# Minibinder design against a Clp ATPase C-terminal domain

The target is a Clp ATPase C-terminal domain-containing protein from a Gammaproteobacteria bacterium. Its binding site spans several helices, with contributions from strands and loops.

Target sequence: MPKKLGQIARLTQRLVDRDLDFQVTEKAIERLAALGFDPVYGARPLKRTIRSELESPLAQSILSGQFNSGDTIVSDFDGTGFTLECYIQPTAQVA

The starting binder has 73 residues in three helices: SEIEDMLRFLREAFEEMGEEIADEVMEVIEDLVRELMEAGVSEDEAITGALMLGIIVYHALEYVRKKAEEEEQ

Predicted complex (target, then binder):
């Protein structure tokens, strides 16, 4: 019996299965939406925004090999760019 | 393969937002996976990257849709 879980929950569960806790801050979500969504053009800038703002930080984080089992990874926006930071003790996450 | 299954899973999630959006987002995700694996990361690490990018983008899309619905009130 399939239940309608939110797609975010389904995607996040796949990382939990890999023993990674991944969080995206409200700042990061709002900034990406602001850059990738235009009141006139809708979501048409989204693909370019992903390529210009997210691809490099994400690739650099993966290539650095910083993601270990049990880590919490937080995607954030620091006022200048999108960041991914790894933390070991995630007490704020509730399953 | 595991990466192919993951990419299919991600595409299905984004198709809920619209087929054109799914095509555009998946192009970027697949490019990331290809670049990572060409740089020597494992399939497991590439899957992790694909999931992270997918989650970030899905959040932003969902936020925009909710905001648009609220502003029409």
């Amino acid at each position: 019996m399939p239940k309608k879980l939110g797609q975010i929950a389904r995607l996040t569960q796949r990382l939990v299965d890999r023993d990674l806790d991944f969080q995206v801050t409200e700042k990061a979500i709002e900034r990406l939406a602001a850059l990738g969504f235009d009141p006139v053009y809708g979501a048409r800038p989204l693909k370019r925004t992903i390529r210009s703002e997210l691809e490099s930080p994400l690739a650099q984080s993966i290539l650095s090999g910083q993601f270990n089992s049990g880590d919490t990874i937080v995607s954030d926006f620091d006022g200048t760019g999108f960041t991914l930071e790894c933390y070991i003790q995630p007490t704020a996450q509730v399953a | 393969s595991e990466i192919e299954d993951m990419l299919r899973f991600l595409r299905e999630a984004f198709e809920e937002m619209g087929e054109e959006i799914a095509d555009e987002v998946m192009e970027v995700i697949e490019d990331l996976v290809r670049e990572l694996m060409e740089a020597g990361v494992s399939e497991d690490e590439a899957i992790t990257g694909a999931l992270m990018l997918g989650i970030i983008v899905y959040h932003a899309l969902e936020y925009v849709r909710k905001k648009a619905e609220e502003e029409e009130q």

All structures and outcomes here are computed, and none has been tested experimentally. Each trial alters the parent sequence, meaning the best binder so far. Target residues are labeled as such; all others belong to the binder.

## Helix 3 and the interface rim

Trial 1 is E45K+L51F+E62I. L51 rests against target R14 and L15, while E45 grazes target I62 and E62 grazes target I8. Predicted binding is probably indistinguishable from the parent's. F51 adds target L11 and I62 settles against target I8, without evident benefit. The parent stays.

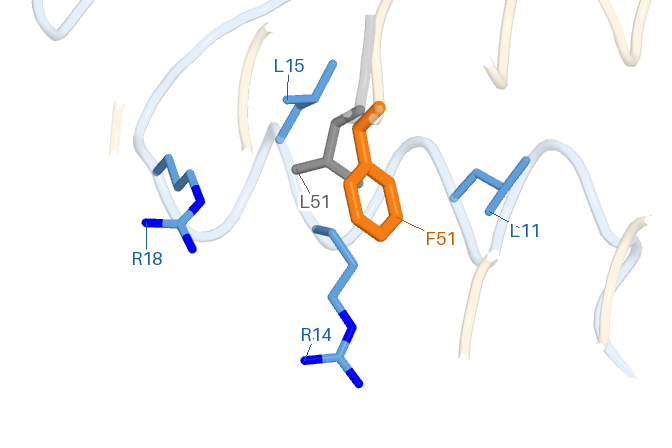
L51F beside target L11, R14, L15 and R18, with the old side chain gray, the new one orange and target residues blue. Dashes in these pictures mark polar contacts in a single prediction; the discussion ignores those that don't recur across predictions.

Trial 2 is E16R+E35V+V41W. E16 hydrogen-bonds to target Q7, E35 sits near the like-charged target E55, and V41 touches target L63. Per the model, the set probably impairs recognition. V35 removes the charge conflict and W41 reaches target I62, but the lost hydrogen bond and M52's separation from target L58 may outweigh both.

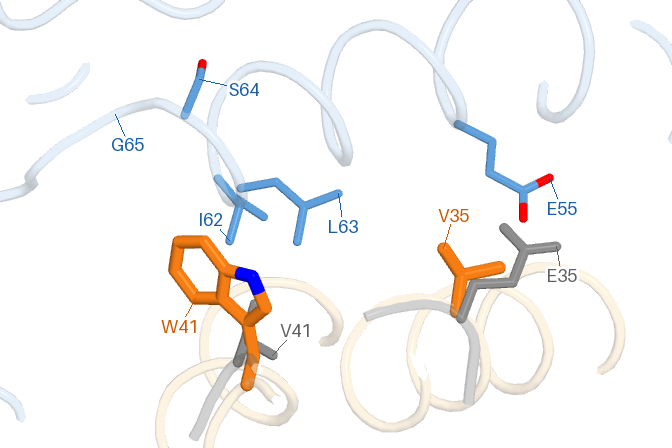
V41W and E35V near target E55, I62 and L63.

Trial 3 is L10M+I47Y+L53F. L10 contacts target L11, I47 lies along target R18, and L53 meets target I50, L54 and L58. With these changes, predicted affinity falls. Y47 hydrogen-bonds to target R14 and F53 adds target E55, but M10 loosens and M52 leaves target L58. The larger rings may displace their neighbors.

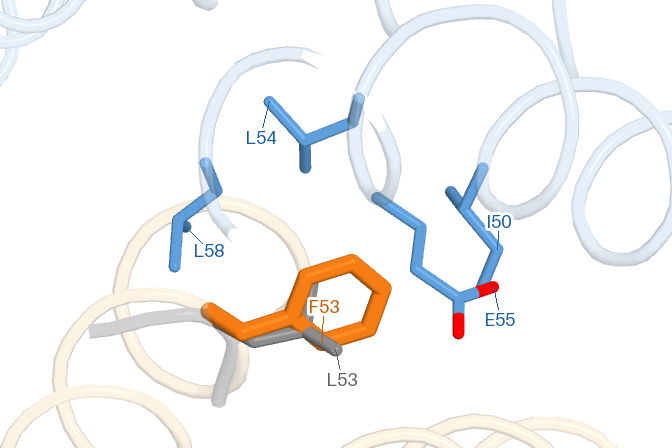
L53F among target I50, L54, E55 and L58.

## Position 24 and the helix 3 face

Trial 4 is E24W+I47R. E24 only brushes target K47, and I47 lies along target R18. Binding is expected to go down. W24 covers target L46, K47 and I50, but R47 finds no stable partner, plausibly because target R18 repels it.

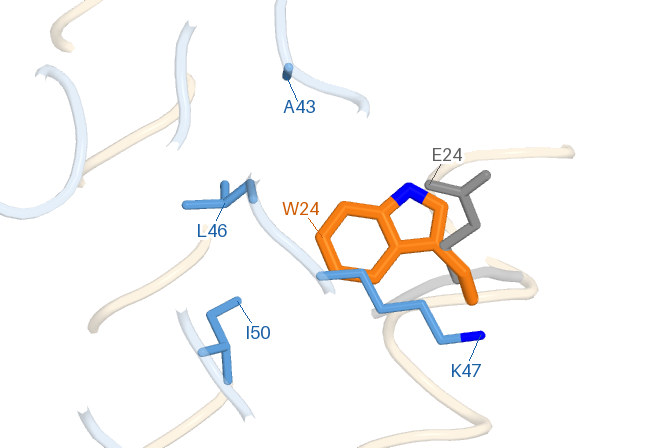
E24W beside target A43, L46, K47 and I50.

Trial 5 is D44W+G49M+A60F. D44 forms a salt bridge with target R18, G49 skims target L58 and I62, and A60 touches target L32. This variant is predicted to lose a great deal of affinity. All three larger side chains find nonpolar partners, with F60 reaching target A33, F37 and L46. However, D44's bridge disappears, as does E27's to target R51, suggesting that the bulk disturbs the fit.

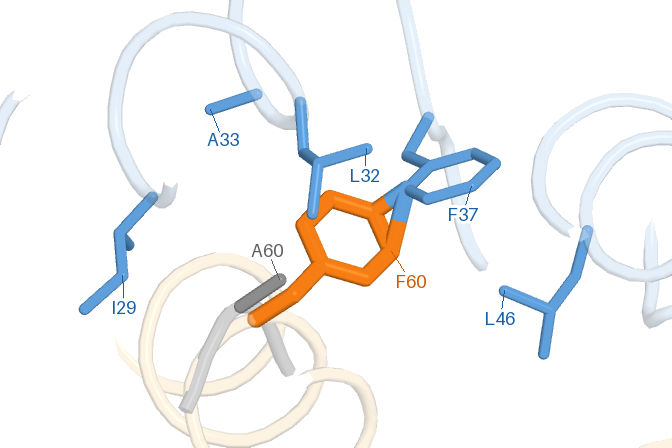
A60F among target I29, L32, A33, F37 and L46.

Trial 6 is E24D+Y58M. E24 brushes target K47, and Y58 rests on target Q7 and I8. The variant is modelled as an improved binder and becomes the parent sequence. D24 forms a salt bridge with target K47, while M58 keeps the tyrosine's partners. The shorter acid may place its charge better, though the flexible methionine could also contribute.

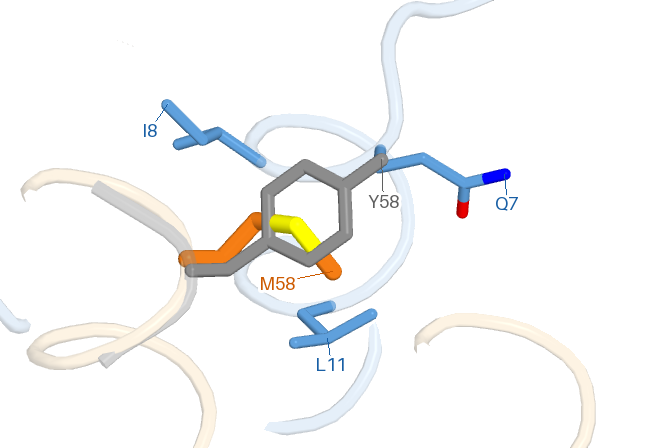
Y58M against target Q7, I8 and L11.

## Helix 1 and the flanking contacts

Trial 7 is F9H+I47S+H59V. F9 covers target R10, L11 and R14, I47 contacts target R18, and H59 meets target I8, V24 and I29. Predicted binding is probably looser than the parent's. H9 hardly reaches target R14, and V59 loses target V24. S47 hydrogen-bonds to target R18, apparently too little to offset the lost packing.

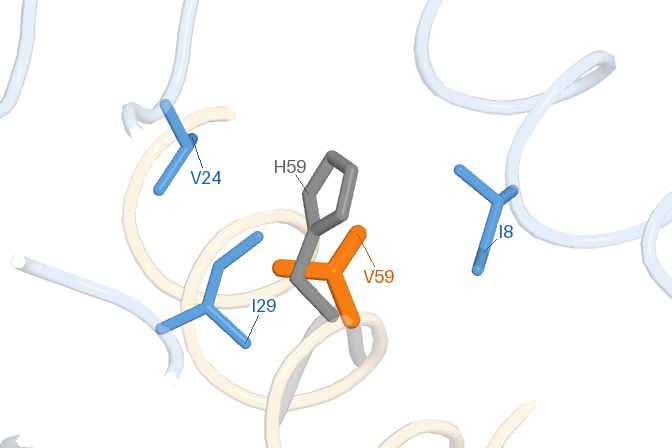
H59V near target I8, V24 and I29.

Trial 8 is A13Q+E35V. A13 grazes target Q7 and L11, and E35 remains near target E55. The model suggests that recognition is unchanged, so the parent stays. Q13 hydrogen-bonds to target R10 and V35 removes the repulsion, but I21 and V57 lose their target contacts. These effects may cancel.

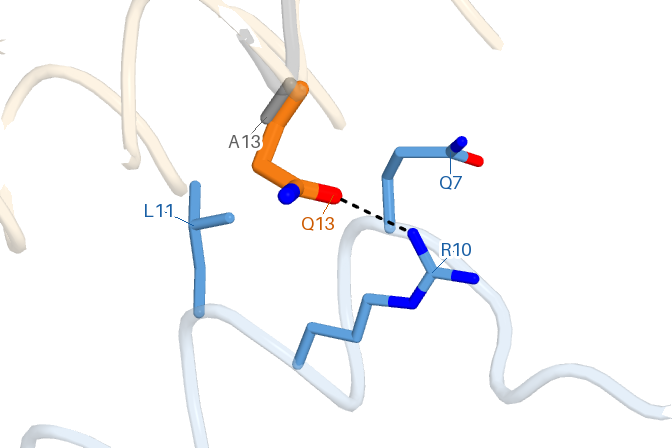
A13Q beside target Q7, R10 and L11.

Trial 9 is F9A+L36K+L61A. F9 spans target R10, L11 and R14, L36 contacts target A59 and I62, and L61 touches target F37. Computed affinity drops. A61 still reaches target F37, but A9 and K36 make only glancing contacts. Stripping nonpolar cover from two patches is the likely cost.

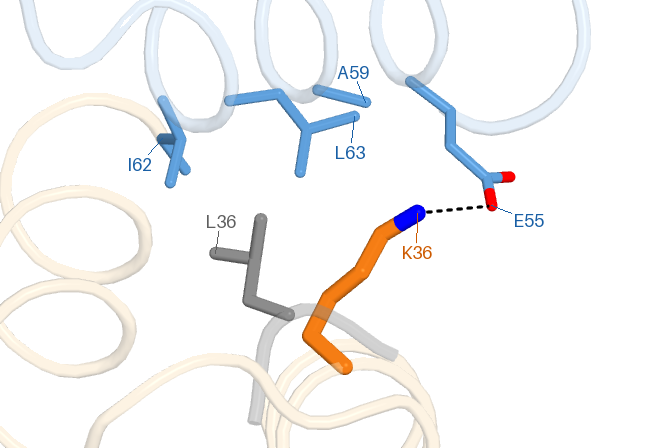
L36K near target E55, A59, I62 and L63.

Trial 10 is L10W+D44G. L10 touches target L11, and D44 pairs with target R18. Binding is predicted to weaken. W10 has no lasting contact and G44 cannot form the salt bridge. M6 and F9 also leave target R14, and I47 leaves target R18, so this whole edge appears to loosen.

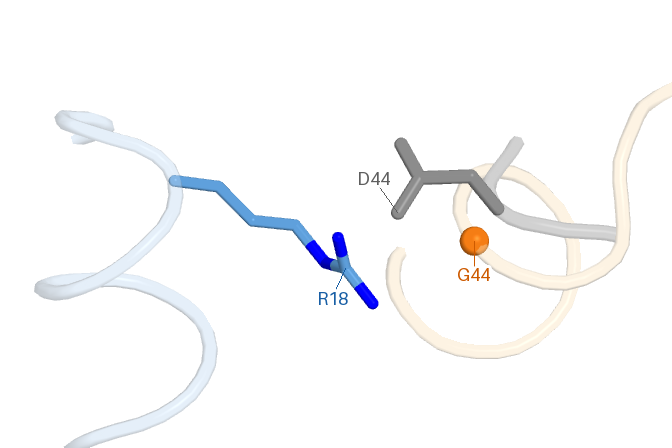
D44G opposite target R18.

Trial 11 is E2K+L32M+L36F. E2 forms a salt bridge with target R18, L32 touches target A59, and L36 meets target A59 and I62. The variant is expected to keep the parent's affinity and is not adopted. M32 shifts to target L58, and F36 preserves the leucine's contacts. K2 puts like charge near target R18, which suggests that E2's bridge is dispensable or compensated here.

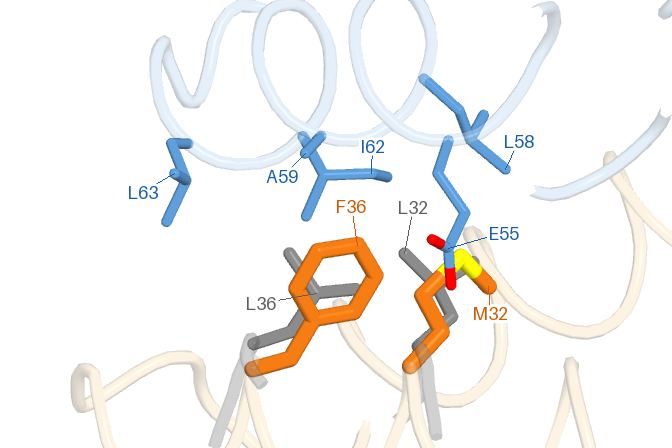
L36F and L32M near target E55, L58, A59, I62 and L63.

Trial 12 is E2W+Y63Q. E2 pairs with target R18, and Y63 lies across target I29, E30 and A33. The result is a poorer binder in the model. W2 has no stable partner, and Q63 loses target A33. Since trial 11 tolerates losing E2's bridge, the missing aromatic ring is the likelier cause, though it is not isolated.

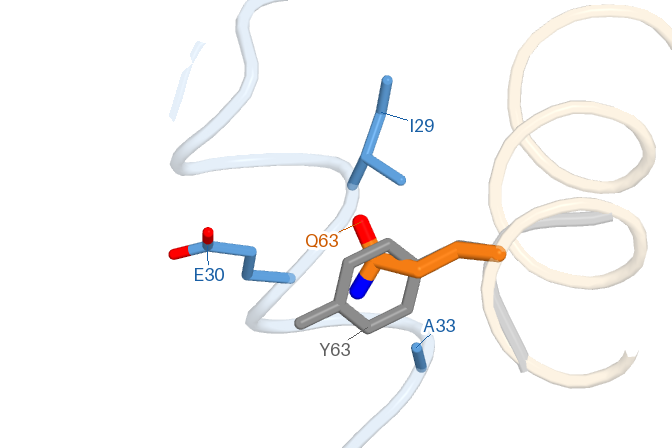
Y63Q beside target I29, E30 and A33.

## The central face of helices 2 and 3

Trial 13 is D31L+G54Y+I55V. D31 forms a salt bridge with target R51, G54 grazes target L11, and I55 contacts target L11, T12, L15 and F22. Predicted binding is probably weaker. Y54 leans on target L11, but V55 keeps only target F22. D31's bridge and D24's to target K47 both vanish, so lost charge pairing and lost packing may each contribute.

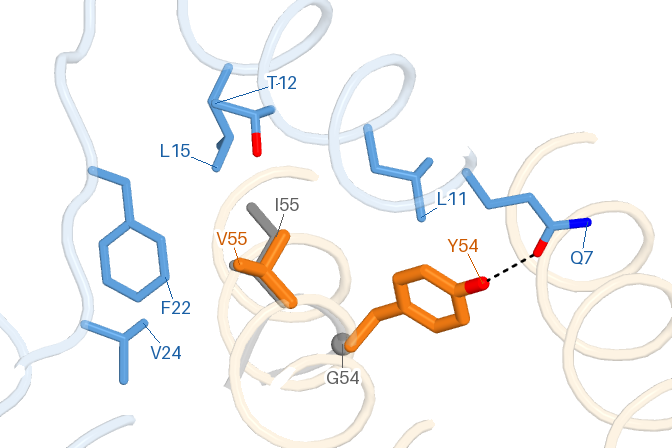
I55V and G54Y near target L11, T12, L15 and F22.

Trial 14 is V28A+L53T. V28 touches target K47, I50 and R51, and L53 meets target I50, L54 and L58. Per the model, recognition probably remains intact, and the parent stays. A28 retains only target I50 and T53 only target L58. New packing by V25 on target L46 and E27 on target K47 may compensate.

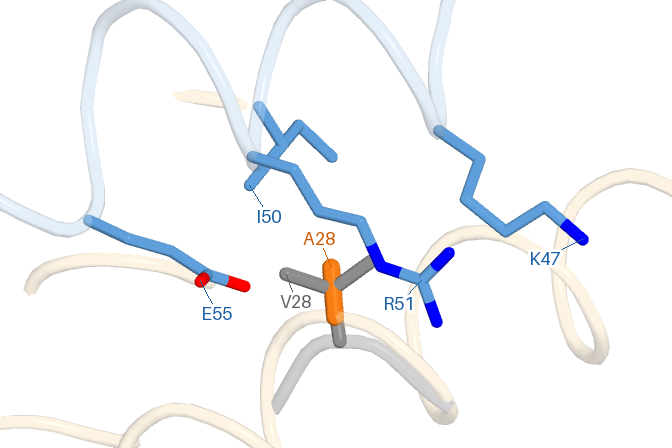
V28A near target K47, I50, R51 and E55.

Trial 15 is L10I+L53T+E72A. L10 touches target L11, L53 meets target I50, L54 and L58, and E72 has no steady partner. Predicted affinity rises, making this the parent sequence. I10 keeps target L11, T53 keeps only target L58, and A72 stays clear of the target. E16 and M17 now reach target Q7, and L51 reaches target L11. Helix 1 may seat better, but the contacts do not identify the responsible change.

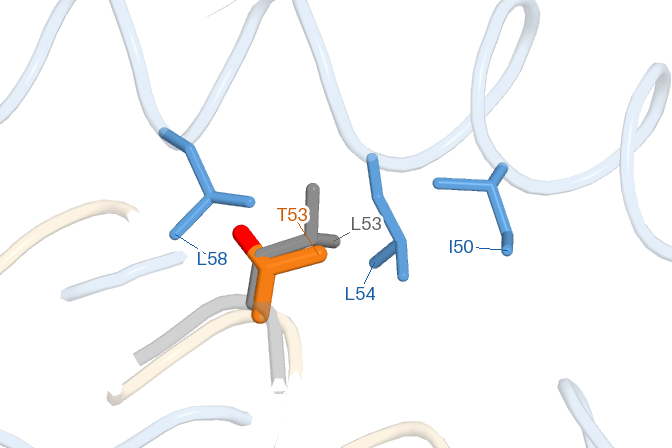
L53T beside target I50, L54 and L58.

Trial 16 is D44S+I55K+Y63F. D44 pairs with target R18, I55 contacts target L11, T12 and F22, and Y63 covers target I29, E30 and A33. Binding is expected to fall sharply. The binder takes a different pose, in which S44 and K55 lack stable contacts and F63 loses target I29. Lysine's charge probably suits the nonpolar pocket poorly, compounding the lost salt bridge.

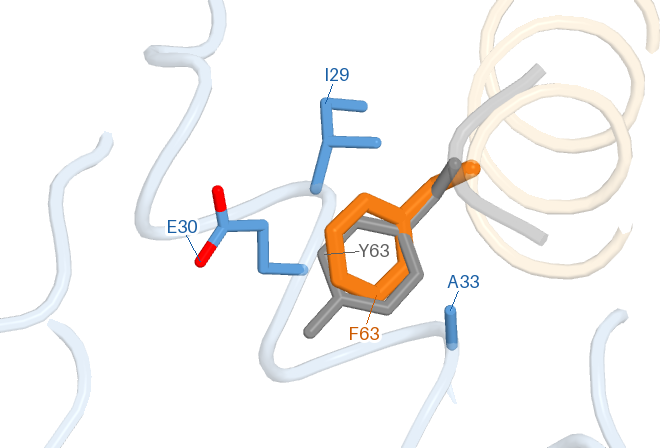
Y63F near target I29, E30 and A33, with the old binder overlaid on the new pose.

Trial 17 is L51M+I56Y+V64A. L51 contacts target L11, R14 and L15, I56 meets target F22, V24 and S75, and V64 touches target A33 and F37. The variant is predicted to lose much of its affinity. Y56 hydrogen-bonds to target S75 and reaches further, to target A28, L32, L54 and F82. Meanwhile M51 loses target L15, A64 loses target A33, and M52 leaves target I62 and L84. The tyrosine may be too large, unseating its neighbors.

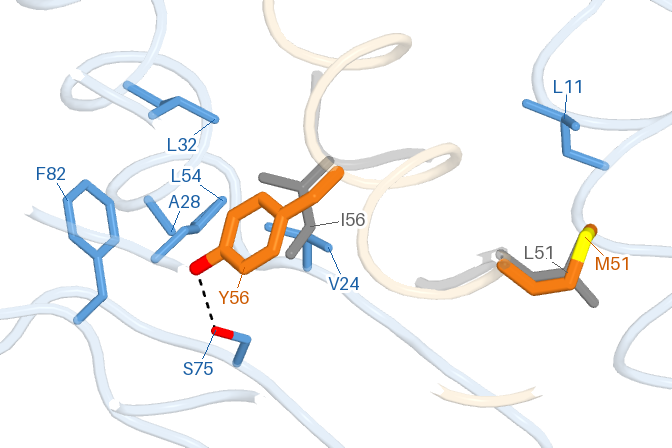
I56Y and L51M among target L11, V24, A28, L32, L54, S75 and F82.

## The resulting interface

The best design comes from trial 15 and carries L10I+E24D+L53T+Y58M+E72A. It is predicted to bind better than the start, with a confidently modelled interface.

Final sequence: SEIEDMLRFIREAFEEMGEEIADDVMEVIEDLVRELMEAGVSEDEAITGALMTGIIVMHALEYVRKKAEEEAQ

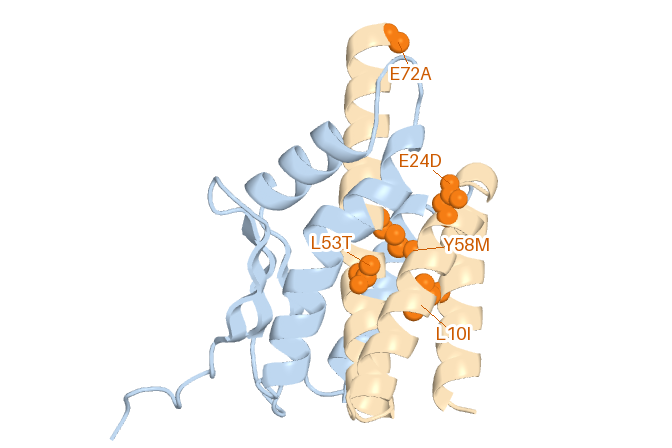
The final complex, with the target pale blue, the binder pale orange and side chains that differ from the start as orange spheres.

## What the target wants

The predictions favor a closely fitted, largely nonpolar helix 3, although the changes come in groups and single-position preferences are inferences. Medium-sized hydrophobic residues at 51, 52, 55, 56 and 58 cover target I8, L11, L15, F22, V24 and L58, while position 53 accepts the smaller threonine. Rings appear useful at F9, H59 and Y63. Position 10 suits a branched aliphatic residue, and position 36 accommodates leucine or phenylalanine.

Around that core, the predictions favor acids facing the target's basic residues: D24, E27 and D31 for target K47 and R51, and D44 for target R18. Every trial replacing D44 or I47 fares worse.

They disfavor positive charge at 36, 47 or 55, trimming F9 or I55, and bulky replacements at 49, 54, 56 or 60. Extra contacts from a large side chain repeatedly fail to improve predicted binding when existing packing or salt bridges are lost.